# Side-chain replacements in a nanobody against an ABM domain-containing protein

The target, an ABM domain-containing protein: MISITAIIKSKQENIEQVRNMVHHLVTETRKEDACIRYDLHTAENVFIIWEEWKDQAGLDIHNNQSYLQDFITKSETLTASPIQVYKTIQSL

The starting nanobody, numbered sequentially along the chain: QVQLQESGGGLVQAGGSLRLSCAASGGNLGLYTMAWFRQAPGKAREFAAGIRGRDGSTDYEDSVKGRFTISRDNAKNTMYLQMNSLKPEDTAVYYCAAVFPFIGDHLSSDDIYDYWGKGTQVTVSS

Structure prediction before any mutation:
Amino acid sequence: MISITAIIKSKQENIEQVRNMVHHLVTETRKEDACIRYDLHTAENVFIIWEEWKDQAGLDIHNNQSYLQDFITKSETLTASPIQVYKTIQSL
Amino acid sequence: QVQLQESGGGLVQAGGSLRLSCAASGGNLGLYTMAWFRQAPGKAREFAAGIRGRDGSTDYEDSVKGRFTISRDNAKNTMYLQMNSLKPEDTAVYYCAAVFPFIGDHLSSDDIYDYWGKGTQVTVSS
């Protein structure tokens, strides 16, 4: 099982566009068989996703999905900073 | 799934040049962060050069800066390392590595990379 936290910070003027794009991303990602968890949390212009994946093979499939690559490409000019992604392990 | 294969290694005299290639399969690596690492006999594997998937920005180990150039051809799903002004101390096995999504800004940390090639030998004779 692979745990990931992604942080997407929108430019202020783009919040609604980024929100719609992130909602679509969550909807499509949850359809993937290897997706155990894809929980979205929002604070104003910051979108945070906690992800859990069955294995690397499933995550590889996700990383090559056209809807994810479209999201990354389109979001490049909409975010205030580069998208941050962390592979995590449960601590305490 | 994602597999990396290095090529272009060989024997070259000091002052010479080589171009290494890292061909990727099993995924489109255009958005991946990729890097070259090298391991000399009896030494730890060390970072040589990296290229970020998002903006194509590059970073180099000080000892290769100005002599090595990392680049990427997304249409061919291939990363390159142009190595000029080669020195005997550049002798090593060279590995390509990749990671997705955009993890970290510290390209030199070898533990962030999920995918590794098997390596290609570069030998620089004096």
């Amino acid at each position: 099982m692979i745990s990931i936290t992604a942080i997407i910070k929108s430019k202020q003027e783009n919040i609604e566009q980024v929100r719609n794009m992130v909602h679509h991303l969550v909807t499509e990602t949850r359809k993937e068989d290897a997706c155990i968890r894809y929980d979205l949390h929002t604070a104003e212009n910051v979108f945070i996703i906690w992800e859990e994946w069955k294995d690397q093979a499933g995550l590889d499939i996700h990383n090559n999905q056209s809807y994810l690559q479209d999201f990354i490409t389109k979001s490049e000019t909409l975010t205030a900073s580069p998208i941050q992604v962390y592979k995590t392990i449960q601590s305490l | 799934q994602v597999q990396l294969q290095e090529s272009g290694g060989g024997l070259v005299q000091a002052g010479g040049s080589l171009r290494l290639s890292c061909a990727a399969s099993g995924g489109n690596l255009g958005l991946y962060t990729m890097a070259w690492f090298r391991q000399a006999p009896g030494k730890a594997r060390e970072f040589a050069a990296g290229i970020r998937g998002r903006d194509g920005s590059t970073d180099y180990e000080d000892s290769v800066k100005g002599r090595f150039t990392i680049s990427r051809d997304n249409a061919k799903n291939t990363m390159y390392l142009q190595m000029n002004s080669l020195k005997p101390e550049d002798t090593a096995v060279y590995y390509c590595a990749a990671v997705f999504p955009f993890i970290g800004d510290h390209l030199s940390s070898d533990d962030i990379y999920d995918y590794w090639g098997k390596g290609t030998q570069v030998t620089v004779s004096s």

All the structures and binding outcomes here were computed, and none was measured.

Round 1. The binder received L31F in CDR1 and Y115H in CDR3. As I read the prediction, the pair was a gain for binding. L31 had rested against the target's Q69 and I72, while F31 touched only Q69. Y115 had hydrogen-bonded to the target's Q56 and D60; the smaller H115 kept the D60 bond and leaned on Q56. The binder's Y32 also gained a bond to the target's N64. Neither replacement could take sole credit, and both entered the template, the best design so far.

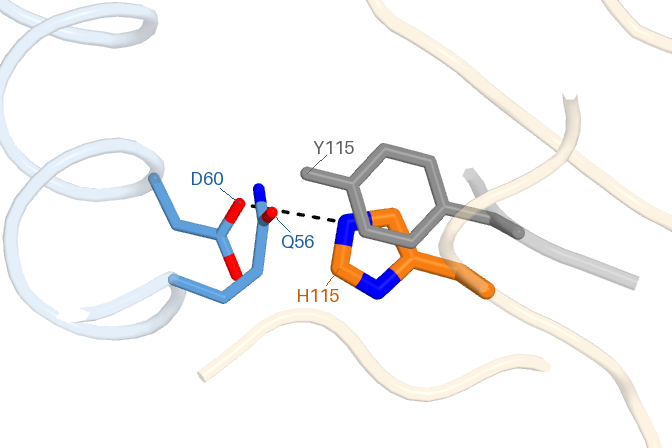
Y115H beside the target's Q56 and D60, with the old side chain gray, the new one orange and target residues blue. In every panel, a dashed line is a polar contact in that particular model; a bond that most other predictions lack is treated as absent in the text.

Round 2. Next came T33N in CDR1 and D114N in CDR3. Between the template and this variant, the better predicted binder was the variant. Position 33 had no steady target contact either way. D114 had formed a salt bridge with the target's K87; neutral N114 instead hydrogen-bonded to the target's D60, which H115 released. The binder's F102 also settled against the target's I4 and Y86. Removing a negative charge near D60 may have helped, though the replacements were not tested apart. Both were kept.

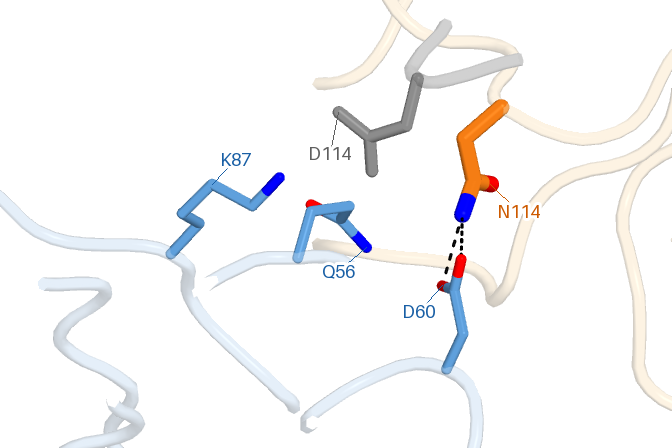
D114N with the target's Q56, D60 and K87.

Round 3. With L29A and Y32W, both in CDR1, predicted binding worsened. Position 29 had no lasting hold on the target before or after. Y32 had hydrogen-bonded to the target's N63 backbone and to N64, whereas W32 only grazed those residues and Q69. Tryptophan is bulkier and lacks the hydroxyl, which could explain the loss, but L29A might also have unsettled the loop. The template stayed.

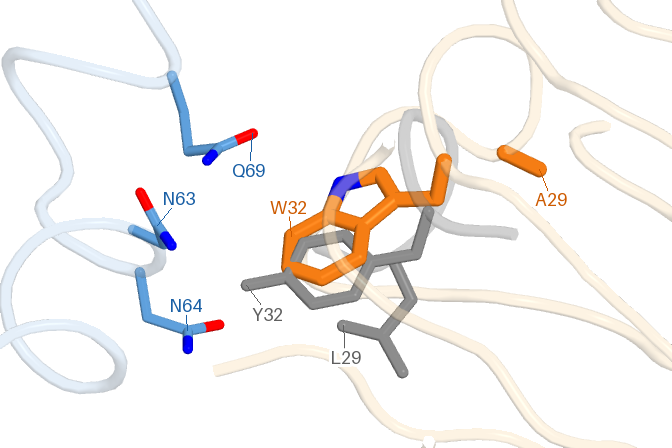
Y32W and L29A, with the target's N63, N64 and Q69.

Round 4. With G53A in CDR2, the binder's predicted affinity rose. Neither residue touched the target steadily. Elsewhere, the binder's G26 backbone gained a hydrogen bond to the target's N64, and its F100 left the target's I72. These shifts offered no clear explanation, although alanine may have stiffened the loop. A53 joined the template.

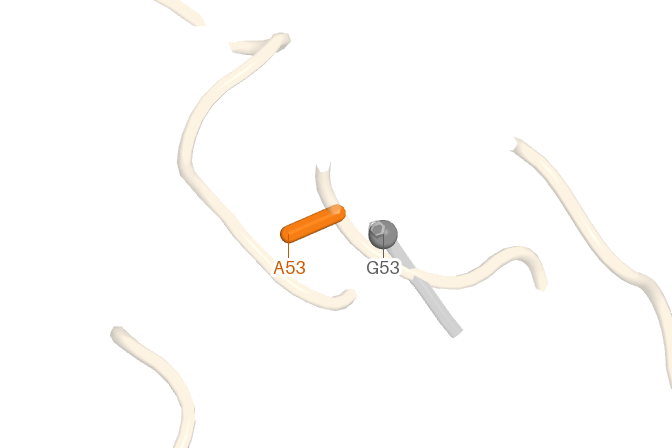
G53A, with no target residue near enough to draw.

Round 5. I took I103F, in CDR3, to be a large loss for predicted binding. I103 had lain along the target's strand at Q84, V85 and Y86, making a backbone-to-backbone hydrogen bond with V85. With phenylalanine, the complex could no longer be modelled reliably. A β-branched residue suits strand pairing, and the ring was probably too large for the space. It was dropped.

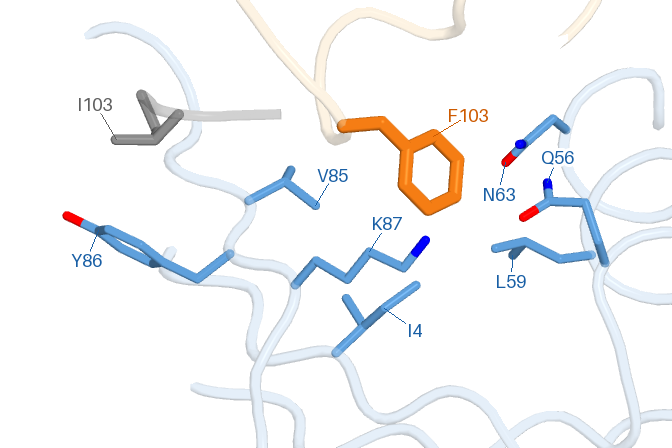
I103F laid onto the earlier pose, with the target's I4, Q56, L59, N63, V85, Y86 and K87.

Round 6. The binder took F31N in CDR1 and R54V in CDR2. Of template and variant, the template was by far the better predicted binder, and it stayed. F31 had covered Q69 and I72 on a target helix, and R54 had formed a salt bridge with the target's E76. The variant, which had no dependable pose, lacked both the greasy ring and the positive charge; either loss might have been responsible.

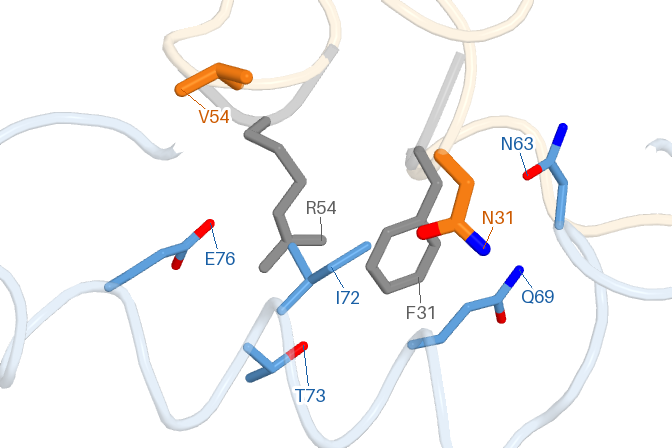
F31N and R54V laid onto the earlier pose, with the target's N63, Q69, I72, T73 and E76.

Round 7. Modelled binding with N114S, in CDR3, weakened. N114 had hydrogen-bonded to the target's D60, while S114 merely sat against the target's Q56. Serine can donate a hydrogen bond too, but it was probably too short to reach the carboxylate. Asparagine remained.

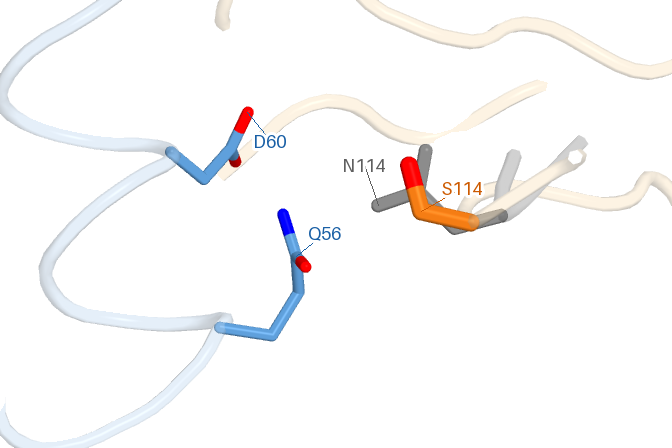
N114S with the target's Q56 and D60.

Round 8. With Y32R in CDR1, the expected affinity fell sharply. Y32's hydrogen bond to the target's N64 gave way to a complex with no trustworthy arrangement. Arginine has donors to spare, so I inferred that the position needed something more particular, perhaps a hydroxyl held in place by a rigid ring. Tyrosine stayed.

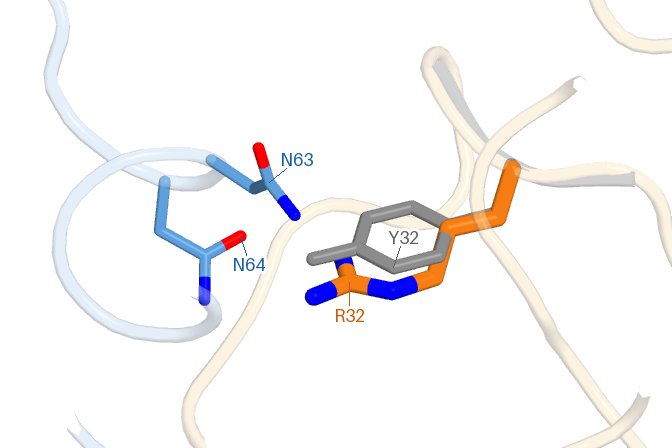
Y32R laid onto the earlier pose, with the target's N63 and N64.

Round 9. To my eye, F31L in CDR1 with F102P in CDR3 was a heavy loss for predicted binding. F31 had touched the target's Q69 and I72, and F102 had lain across its I4, V85 and K87. The variant could not be placed with confidence. Proline removed a broad ring and restricted the backbone beside the strand-pairing residue, a plausible cause, though the two effects were mixed. Neither replacement was kept.

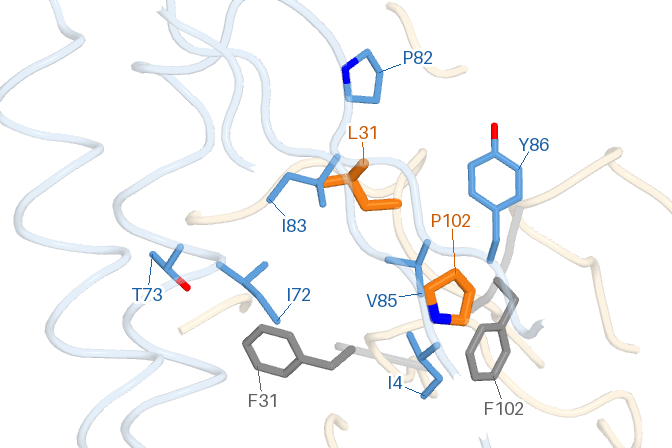
F102P and F31L, with the target's I4, I72, T73, P82, I83, V85 and Y86.

Round 10. Between the template and its G26I variant in CDR1, neither was clearly the better predicted binder. G26's backbone bond to the target's N64 disappeared, and I26 found no regular partner, while the binder's H115 came to rest on the target's D60. The backbone bond was apparently dispensable, or its loss was offset. The template was unchanged.

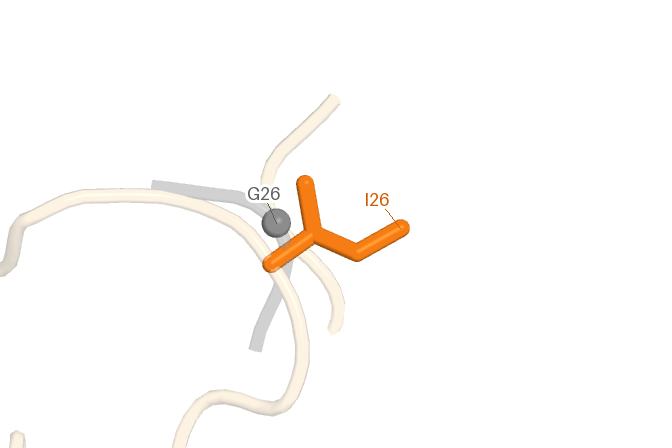
G26I, with no target residue within drawing range.

Round 11. With F31L alone, predicted binding worsened. F31 had spanned the target's Q69 and I72, but L31 reached only Q69, and the binder's F100 took up contact with I72. The broader ring seemed to cover this helix better, so it stayed. The loss was milder than in round 9, suggesting that F102P had added damage there.

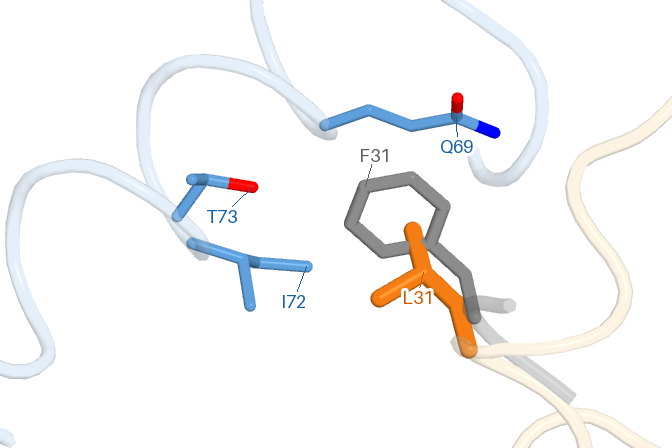
F31L with the target's Q69, I72 and T73.

Round 12. With Y32S in CDR1 and F102V in CDR3, the computed affinity dropped steeply. Y32 had bonded to the target's N64, and F102 had covered its I4, V85 and K87; the variant yielded no convincing pose. Serine kept a hydroxyl and valine stayed hydrophobic, but both probably lacked the reach of the rings. The blame could not be divided, and both were discarded.

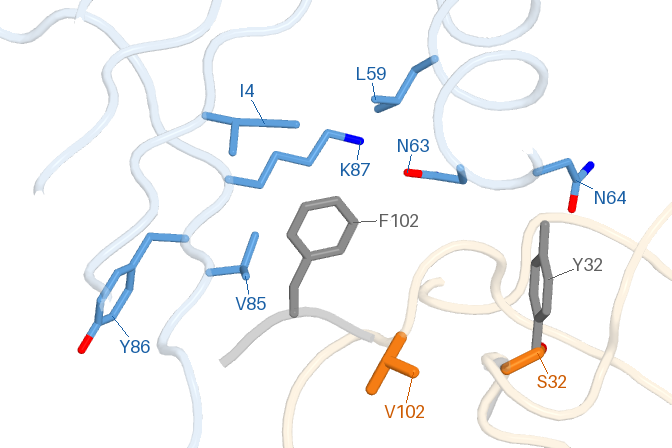
F102V and Y32S laid onto the earlier pose, with the target's I4, L59, N63, N64, V85, Y86 and K87.

Round 13. As I saw it, R54Y in CDR2 was a major loss for modelled binding. R54's salt bridge to the target's E76 vanished, and Y54 lay against the target's P82 instead. Ring packing apparently could not make up for the charge pair, so arginine remained.

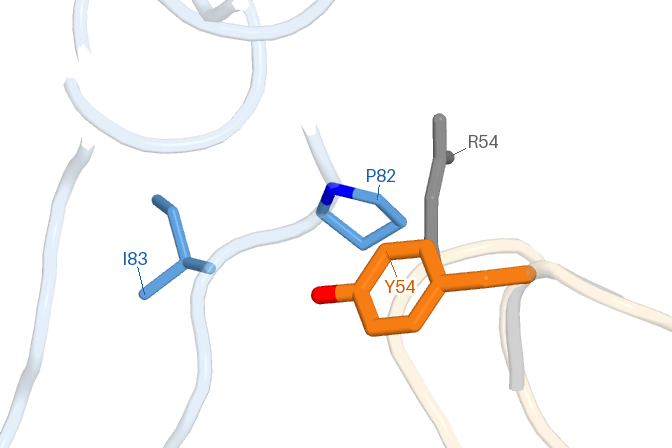
R54Y, with the old binder laid onto the new pose, beside the target's P82 and I83.

Round 14. The binder received R54N in CDR2 and N114Y in CDR3. Of the two designs, the template was much the stronger predicted binder, and it stayed. R54 and N114 had engaged the target's E76 and D60, respectively, and without them no reliable pose emerged. Asparagine lacked arginine's length and charge, and tyrosine may have crowded the site at D60. Neither effect was isolated.

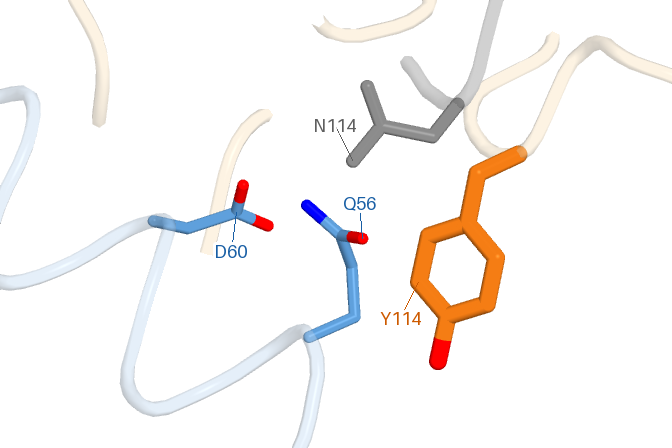
N114Y with the target's Q56 and D60.

Round 15. Predicted binding with I103V, in CDR3, improved. Like I103, V103 lay against the target's Q84, V85 and Y86 and bonded to the V85 backbone, so the contacts did not explain the gain. Given the result with phenylalanine, I suspected a tight space better suited to a smaller β-branched side chain. V103 entered the template.

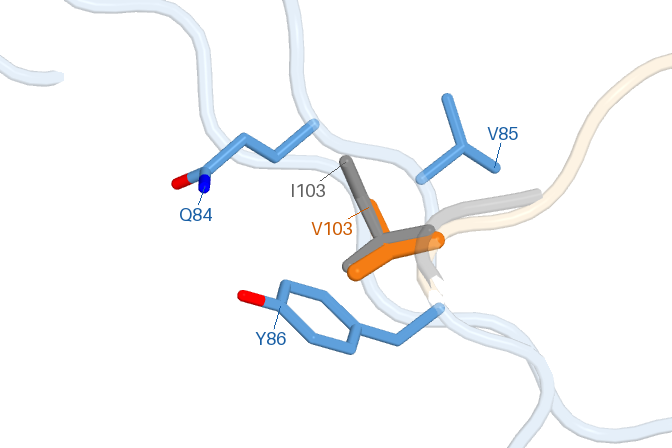
I103V with the target's Q84, V85 and Y86.

Round 16. With D105P in CDR3, the predicted affinity stayed about where it was. Neither residue engaged the target consistently. The binder's R54 gained a hydrogen bond to the target's T73, and its F100 met L68 and I72, while its F102 lost the target's I4 and Y86. These exchanges may have cancelled out, and proline was not adopted.

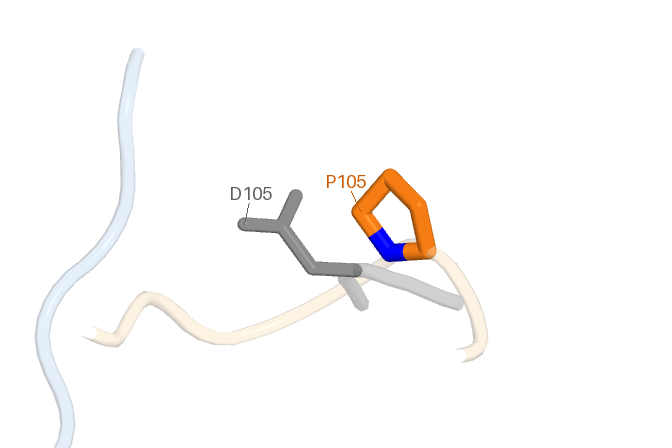
D105P, with no target residue close enough to show.

The best design overall came from round 15 and carried L31F, T33N, G53A, I103V, D114N and Y115H. It was predicted to bind far better than the starting nanobody, with a confidently modelled interface.

Its sequence: QVQLQESGGGLVQAGGSLRLSCAASGGNLGFYNMAWFRQAPGKAREFAAGIRARDGSTDYEDSVKGRFTISRDNAKNTMYLQMNSLKPEDTAVYYCAAVFPFVGDHLSSDDIYNHWGKGTQVTVSS

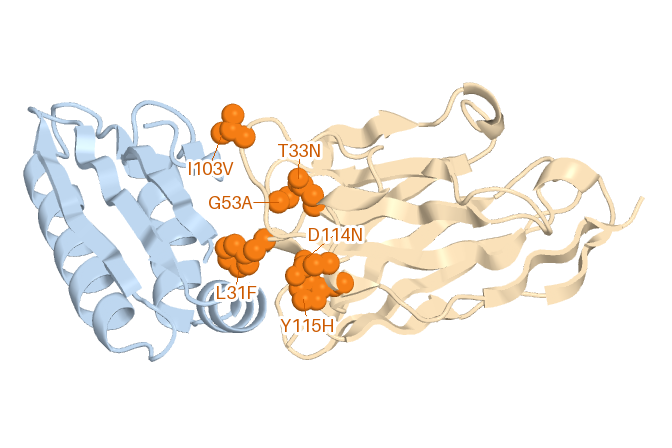
The final complex, with the target pale blue, the binder pale orange and side chains that differ from the start as orange spheres.

So what did this target want? Along its strands, the predictions favored a compact, β-branched residue at binder position 103, valine over isoleucine, pairing with the target's V85 backbone. Next to it they favored F102, spread over the target's I4 and V85 through K87. On the helices, they favored the binder's aromatic F31 against Q69 and I72, its Y32 bonded to N64, its positively charged R54 opposite E76, and its neutral N114 reaching D60. Away from direct contact, alanine was preferred to glycine at binder position 53.

The predictions argued against a bulky ring at binder position 103, a shorter side chain at 31 or 114, and giving up Y32 or R54. They also discouraged replacing F102, though that was only tried alongside other changes.